The target is a DUF1330 domain-containing protein from Betaproteobacteria, possibly just one domain of it: MSAYILADVTVHNPEQYAEYRKWSTEAMQAHGAEVLVRGGSVEVLEGPWQPGRLVVLKFPSMEKARAFYHSPEYGRAREAREGAAVMRMVLVEGL

The starting binder is a nanobody (VHH): QVQLQESGGGLVQAGGSLRLSCAASGNTFGVDDMGWYRQAPGKEREFVAAIYGSGYRDYADSVKGRFTISRDNAKNTVYLQMNSLKPEDTAVYYCASVEDNYWGQGTQVTVSS

Structure prediction before any mutation:
């Protein structure tokens, strides 16, 4: 079963956030993440949710997605983004 | 390839209001998410407000309830309405794209007591 990480991001420091993107891209490549959405245009179709910047990553399994999130590579990215953005992030099992 | 131009700065007394504008021109693809930042003399540039293509609006704690960000998509312009201004709001205000590192030249806001 595939797995997905969905993130809704608001960016407070664009220059610092660019460092996060560098490290997070390397972590995604190292852990087999397929980038499906990374800051694409958003249209709200219904309801009160107005997201910031959306990111959608696909992994081969929940276990692979957990390994990515808890990896040293992604840990470095999390440290780099400290204070630069607010993240609302979930891991969800796919079909 | 995007040019951002701020306007609307000036001198205003404490308690007053100003409205800043940020007009985008050139290839405006990718300017769905825009923000305002400010830099006071001797200080680092800090976040003020951002507006996302979804309509989501985000504010620094120091300006919540006093400043309002908005946009007019027909004019490719983002606005910052600044009410109840304080001397500590004195700074050069910049508009910028959230991710694409496009920055305006800045507009001076001076709040006198």
């Amino acid at each position: 079963m595939s797995a997905y990480i969905l993130a809704d991001v608001t960016v407070h420091n664009p220059e610092q956030y660019a460092e996060y993107r560098k490290w997070s891209t390397e972590a995604m490549q190292a852990h087999g993440a397929e980038v499906l959405v990374r800051g694409g245009s958003v249209e709200v179709l219904e309801g009160p949710w107005q997201p910031g910047r959306l990111v959608v990553l696909k992994f081969p399994s929940m276990e692979k997605a957990r390994a990515f999130y808890h990896s040293p590579e992604y840990g470095r990215a999390r440290e780099a983004r400290e204070g630069a953005a607010v993240m609302r992030m979930v891991l969800v099992e796919g079909l | 390839q995007v040019q951002l131009q701020e306007s609307g700065g000036g001198l205003v007394q404490a308690g007053g209001s100003l409205r800043l504008s940020c007009a985008a021109s050139g290839n405006t693809f990718g300017v769905d998410d825009m923000g305002w930042y400010r830099q006071a003399p001797g200080k680092e540039r800090e976040f003020v407000a951002a507006i996302y293509g979804s309509g989501y609006r985000d504010y620094a704690d120091s300006v919540k309830g006093r400043f309002t960000i908005s946009r007019d998509n027909a004019k490719n312009t983002v606005y910052l309405q600044m009410n109840s201004l304080k001397p500590e709001d004195t700074a050069v205000y910049y508009c910028a794209s959230v991710e694409d590192n496009y920055w305006g030249q800045g507009t001076q806001v001076t709040v006198s007591s």

The site on the target includes the stretch from Val9 to His12, a helical patch with Pro14, Glu15, Ala18 and Arg21, loop residues Ser41, Val42 and Val44, and the segment from Gln50 to Arg53. Residues are numbered sequentially along each chain, not by an antibody scheme.

All structures here are computed, as is every verdict on whether binding rises, falls or holds; nothing is measured. Each variant carries one mutation in the nanobody and is compared with the baseline, the best design so far.

Q: The binder's Tyr56, in CDR2, lies against the target's Thr10 and Gln50. What does Y56N do?

A: It is predicted to impair binding severely, and the nanobody no longer takes up a reliable position. Asparagine is short and polar, so it probably cannot replace the nonpolar surface that the ring offers.

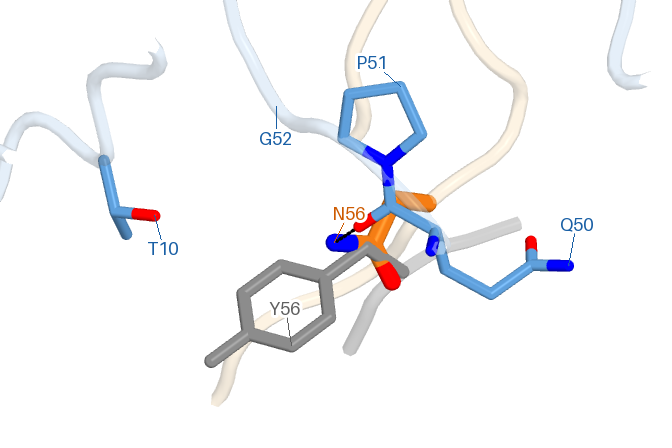
Y56N near the target's Thr10, Gln50 and Pro51, with the old side chain gray, the new one orange and target residues blue. Only one of the repeated predictions is pictured each time, with dashes for its possible hydrogen bonds; the text goes by what most predictions agree on, which may be fewer bonds.

Q: In CDR1, Asp32 forms a hydrogen bond with the target's Ser41. How does the much larger side chain of D32Y fare?

A: It ranks about the same, and the baseline stays. Tyrosine trades the hydrogen bond for packing against the target's Gly40 and Ser41, while the binder's Ser54 loses its packing with Gln50. Either these changes offset each other or none matters much.

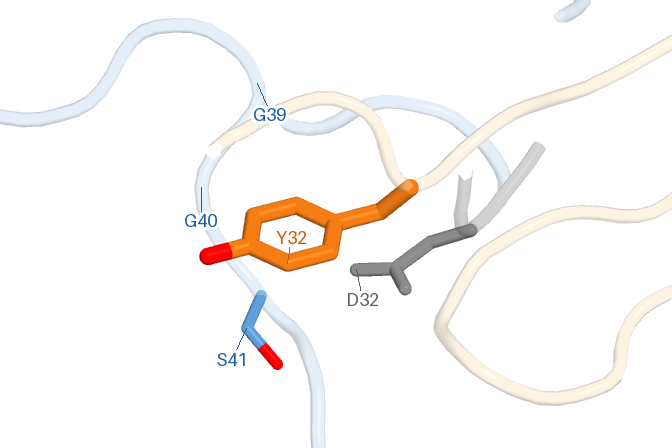
D32Y beside the target's Gly39, Gly40 and Ser41.

Q: Tyr52 in CDR2 rests on the target's Thr10 and Gly52 and hydrogen-bonds to the backbone of its Val11. What happens with Y52L?

A: The modelled interaction gets far weaker, and the docking becomes uncertain. Leucine keeps nonpolar bulk but has neither a flat ring nor a hydroxyl, which suggests that hydrophobicity alone is not enough here.

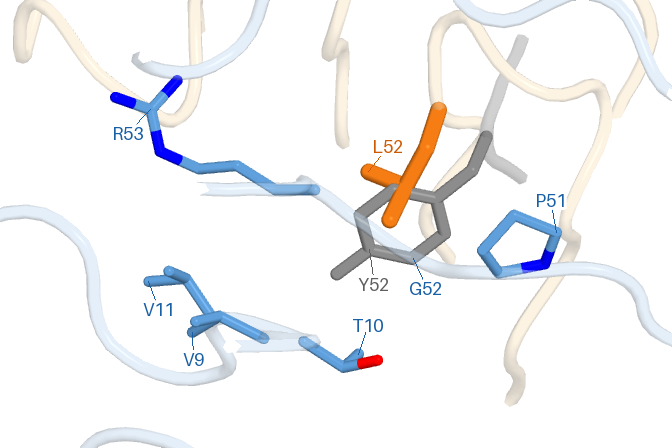
Y52L with the target's Thr10, Val11 and Gly52.

Q: Y52K puts a long, positively charged side chain where the tyrosine meets the target's Thr10, Val11 and Gly52. What is the result?

A: The variant is far inferior by the score, with no dependable binding mode. Lysine can donate hydrogen bonds, but its flexible chain is likely a poor substitute for a rigid ring, and its charge may sit badly near the target's Arg53.

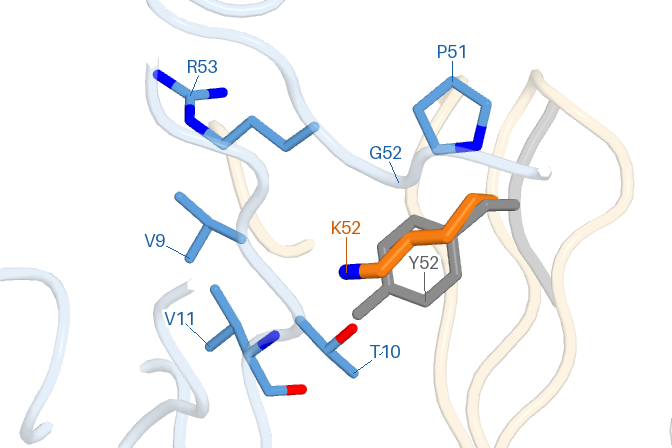
Y52K among the target's Thr10, Val11, Gly52 and Arg53.

Q: Ser54, also in CDR2, touches the target's Val42, Gln50 and Pro51. It hydrogen-bonds to the Pro51 backbone and, through its own backbone, to Gln50. What comes of S54L?

A: It ranks far worse, and no trustworthy arrangement of the complex emerges. The nearby valine and proline might seem to invite leucine, but it removes the hydroxyl and probably needs more room than there is.

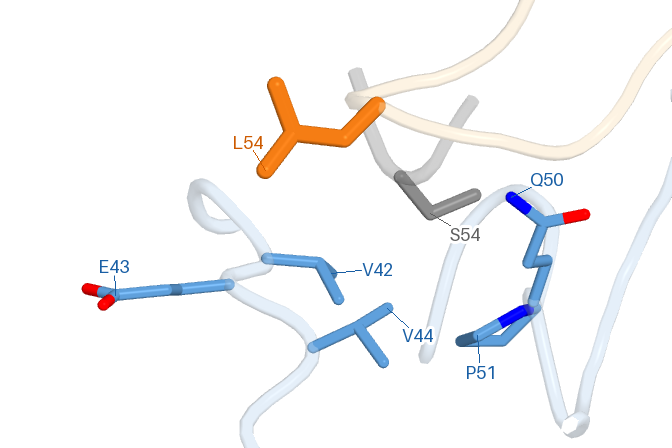
S54L laid onto the earlier design's pose, near the target's Val42, Val44, Gln50 and Pro51.

Q: Back in CDR1, D32S replaces the aspartate bonded to the target's Ser41 with a smaller, neutral residue. How does it compare?

A: Predicted binding is essentially unchanged, so Asp32 stays. The serine makes no lasting contact with the target, which suggests that the original hydrogen bond contributes little.

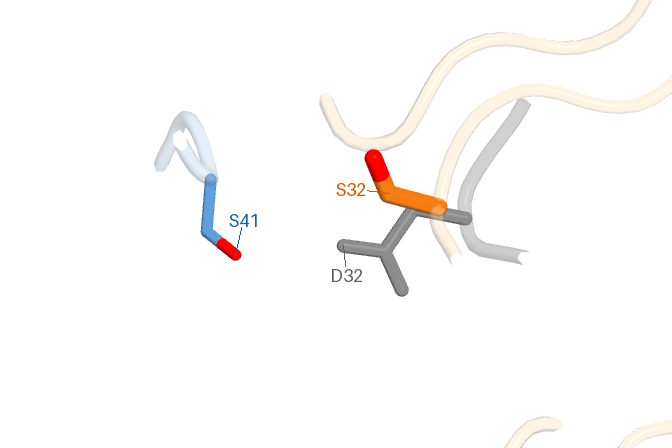
D32S next to the target's Ser41.

Q: S54V puts a compact, branched side chain in place of the serine that touches the target's Val42, Gln50 and Pro51. What follows?

A: Binding is predicted to be greatly impaired, and the nanobody's placement is unresolved. Valine is smaller than leucine, but it too lacks a hydroxyl to offer the Pro51 backbone, and its branching may crowd the site.

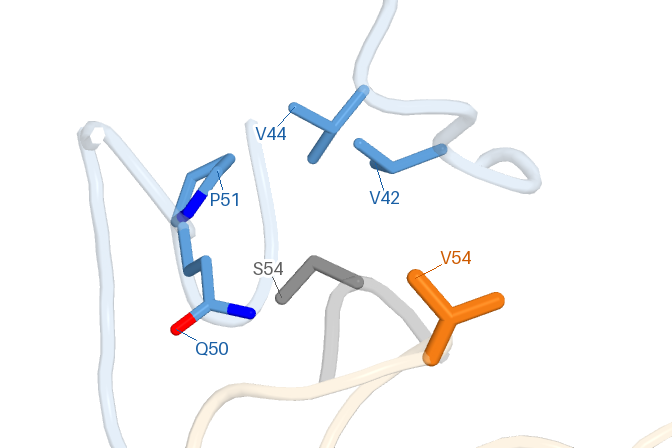
S54V laid onto the earlier design's pose, with the target's Val42, Val44, Gln50 and Pro51.

Q: D32L makes the hydrogen-bond partner of the target's Ser41 nonpolar. What is the effect?

A: The score is about level, and the mutation is not kept. Leucine finds no steady partner, although elsewhere the binder's Glu99 gains packing and a salt bridge with the target's Arg21. With aromatic, small polar and aliphatic replacements all tolerated, position 32 appears peripheral.

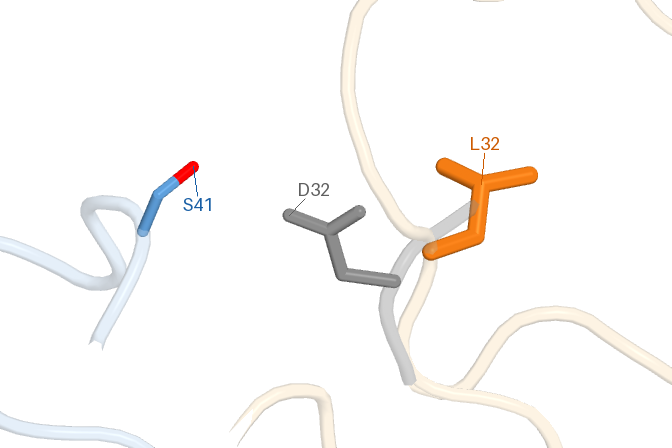
D32L alongside the target's Ser41.

Q: Y52V shrinks the residue that covers the target's Thr10 and Gly52 and bonds to its Val11. How does it rank?

A: Far worse, with no convincing fit to the target. Valine is probably too short to cover the same surface, and its side chain cannot hydrogen-bond to the exposed backbone.

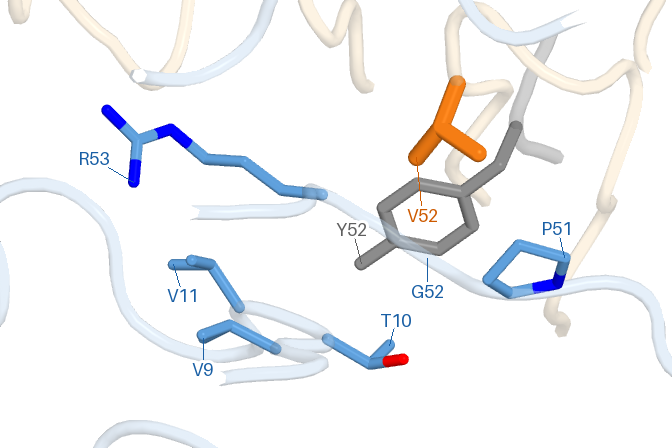
Y52V facing the target's Thr10, Val11 and Gly52.

Q: S54D keeps a short polar residue against the target's Val42, Gln50 and Pro51 but adds a negative charge. What does that do?

A: The modelled interaction weakens sharply, and the complex has no well-defined geometry. Serine presumably donates its hydrogen bond to the Pro51 carbonyl. A charged aspartate cannot donate one, and would bring its own oxygens up against that carbonyl oxygen.

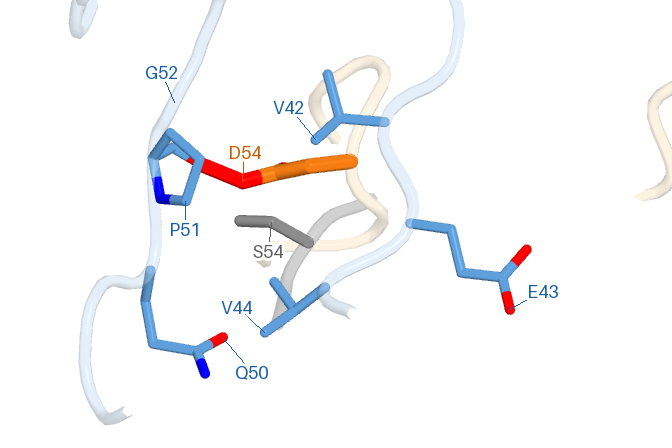
S54D near the target's Val42, Glu43, Gln50 and Pro51.

Q: Y56E swaps the ring lying on the target's Thr10 and Gln50 for a flexible acid. How does this variant do?

A: It is far inferior by the score and cannot be placed with confidence. Glutamate reaches farther than asparagine, but partly burying its charge against these uncharged residues is likely costly.

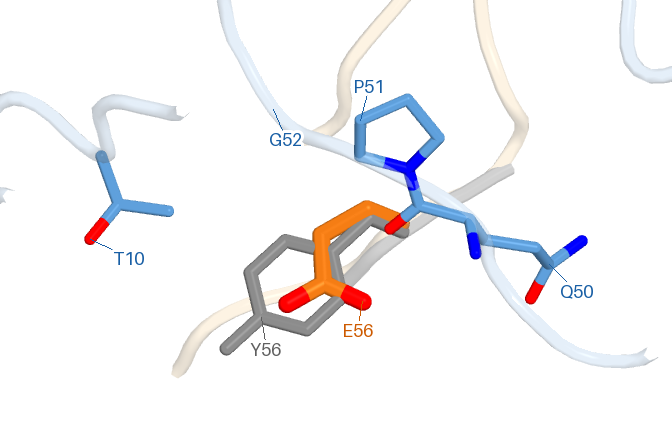
Y56E with the target's Thr10, Gln50 and Pro51.

Q: Y56L replaces the same tyrosine, in contact with the target's Thr10 and Gln50, with an aliphatic residue. What is the outcome?

A: It is predicted to improve binding and becomes the baseline. Leucine keeps the Gln50 contact and gives up Thr10. Together with the asparagine and glutamate results, this suggests that the position needs nonpolar surface but not a ring. Leucine may fit more comfortably, though the contacts alone do not explain the gain.

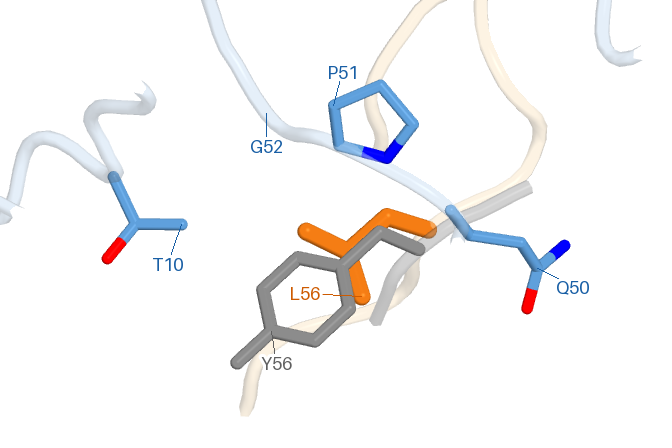
Y56L beside the target's Thr10, Gln50 and Pro51.

Q: With Leu56 in place, Tyr52 still meets the target's Thr10, Gly52 and Val11 backbone. What does Y52R bring?

A: It ranks far worse, and no clear docking is found. Arginine has a flat group that donates hydrogen bonds, but it is charged and sits on a long, flexible tether, so it probably cannot reproduce the tyrosine's geometry.

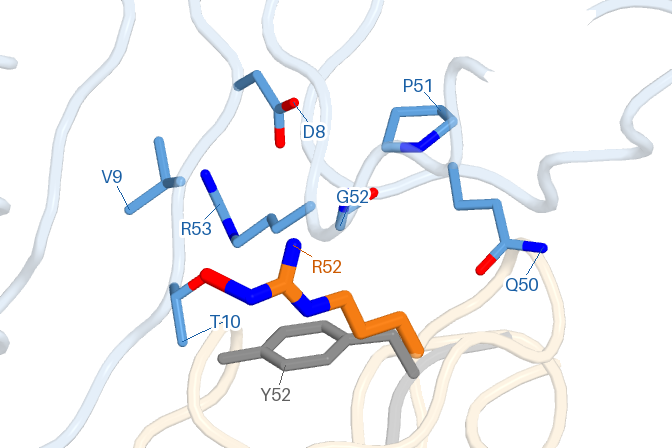
Y52R among the target's Asp8, Thr10, Gly52 and Arg53.

Q: Asp100, in CDR3, has no persistent contact with the target in this baseline. What does lengthening it with D100E do?

A: The modelled interaction stays about as strong, and Asp100 is retained. Glutamate finds no stable partner either, so the extra carbon seems to make little difference.

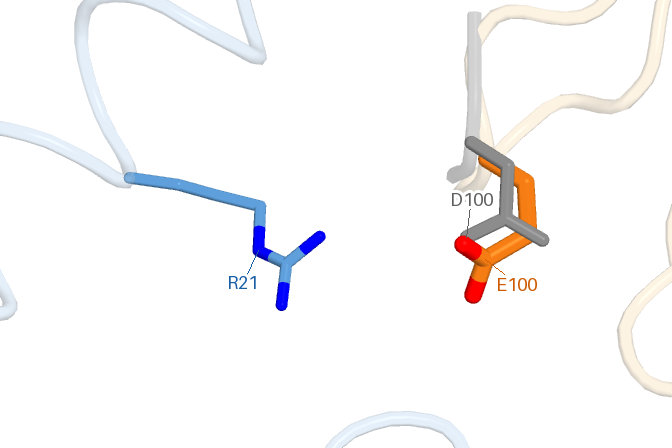
D100E shown with the target's Arg21.

Q: Ser54 now sits against the target's Gln50 and Pro51 and bonds to the Pro51 backbone. S54T keeps the hydroxyl and adds a methyl group. How does it fare?

A: It is predicted to impair binding, though less drastically than the other replacements here, and is dropped. Threonine keeps the Pro51 bond, touches the target's Val42, Val44 and Pro51, and bonds through its backbone to Gln50. The binder's Glu99 also gains packing and a salt bridge with the target's Arg21.

These added contacts do not explain a worse result. Since threonine holds a defined pose and the similarly shaped valine does not, the hydroxyl probably matters, while the methyl may strain a tight fit.

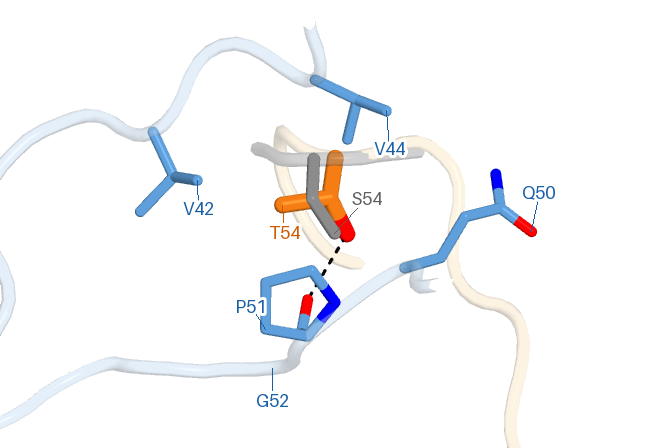
S54T with the target's Val42, Val44, Gln50 and Pro51.

Q: Y52W puts a larger aromatic group where tyrosine lies on the target's Thr10 and Gly52 and bonds to its Val11. What happens?

A: The modelled interaction gets much weaker. Tryptophan does settle against Thr10, Val11 and Gly52, but the hydrogen bond to the Val11 backbone is gone. Taken together, the variants here suggest that a ring helps seat the nanobody and that tyrosine's size and hydroxyl complete the fit.

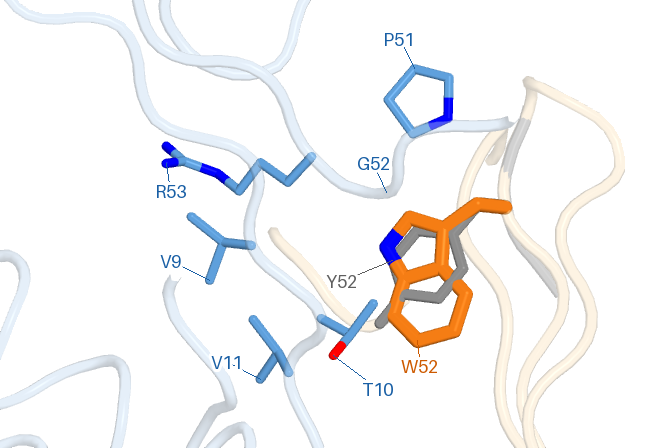
Y52W against the target's Thr10, Val11 and Gly52.

Q: Glu99 in CDR3 packs and forms a salt bridge with the target's Arg53, and its backbone hydrogen-bonds to the target's Arg21. What does shortening it with E99D do?

A: The variant is superior by the score and becomes the baseline, now carrying Leu56 and Asp99. Aspartate keeps the backbone bond to Arg21 but loses both interactions with Arg53, so that salt bridge appears dispensable. The shorter side chain may let CDR3 settle better, but the contacts at this position do not show why it helps.

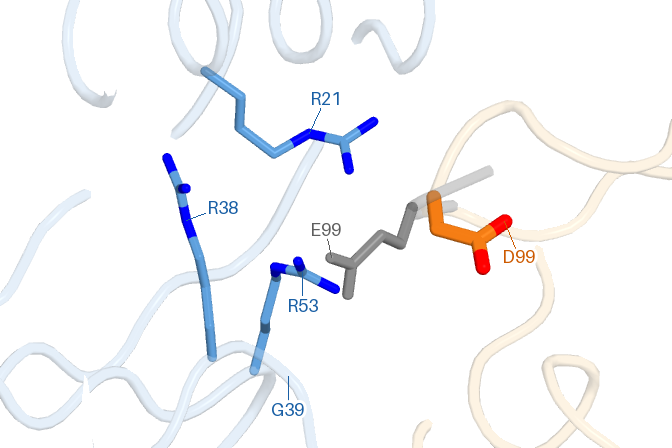
E99D with the target's Arg21, Arg38 and Arg53.

Q: Gly55 in CDR2 only grazes the target's Gln50. What is the effect of giving it a side chain with G55S?

A: Binding is predicted to suffer greatly, and the nanobody's position becomes uncertain. So light a contact hardly accounts for this. Glycine allows backbone angles that other residues disfavor, and may shape the turn that presents the binder's Ser54 and Leu56.

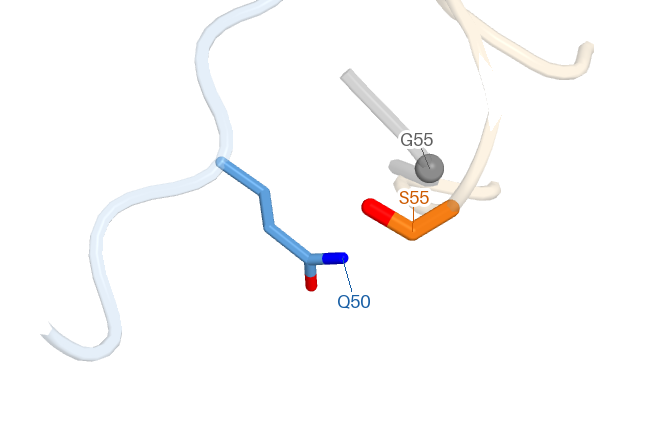
G55S laid onto the earlier design's pose, near the target's Gln50.

Q: Leu56 now nestles against the target's Gln50 and Pro51. What does L56Y, which restores the original residue alongside Asp99, do?

A: It ranks far worse, so leucine stays. Tyrosine regains the Thr10 contact and keeps Gln50, but does not pack against Pro51. This agrees with the earlier comparison and suggests that leucine better suits the Gln50 and Pro51 surface. The gap is wider this time, so the benefit may depend partly on Asp99.

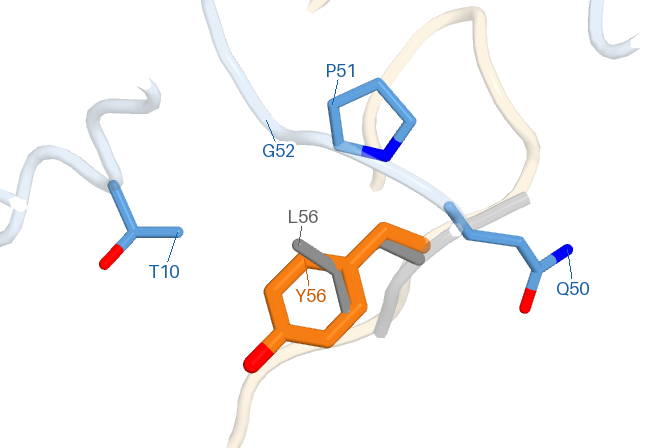
L56Y near the target's Thr10, Gln50 and Pro51.

The best design overall carries Y56L and E99D. It ranks far better than the start, and its interface is predicted with confidence.

Its sequence is: QVQLQESGGGLVQAGGSLRLSCAASGNTFGVDDMGWYRQAPGKEREFVAAIYGSGLRDYADSVKGRFTISRDNAKNTVYLQMNSLKPEDTAVYYCASVDDNYWGQGTQVTVSS

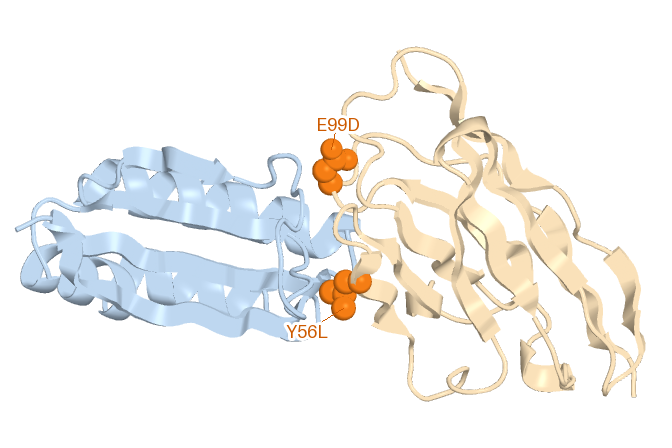
The whole final complex, with the target pale blue, the binder pale orange and the side chains that differ from the start as orange spheres.

For this target, the predictions favor an interface carried by a closely fitted CDR2. Position 52 calls for tyrosine, covering the target's Thr10 and Gly52 and bonding to its Val11 backbone. Position 54 calls for serine's small hydroxyl at the target's Pro51 backbone, position 55 for glycine, and position 56 for a medium-sized nonpolar residue, leucine, against the target's Gln50 and Pro51.

In CDR3, aspartate is favored over glutamate at 99, with its backbone bonded to the target's Arg21. Either acid serves at 100 where tested, before E99D; in the final model Asp100 touches the target's Pro14, Glu15 and Ala18, close to the like charge of Glu15. Position 32 in CDR1 tolerates varied chemistry.

Other modelled contacts are untested by mutation. The binder's Tyr37 and Trp103 meet the target's Pro14, Phe47 and Asp58 engage its His12, Val98 touches its Val11, and Arg45 forms a salt bridge with its Glu15.

The predictions argue against replacing Tyr52 even with another aromatic, adding bulk or charge at 54, putting a side chain at 55, or using asparagine or glutamate at 56. They also warn against choosing by contacts alone, since both retained mutations give one up.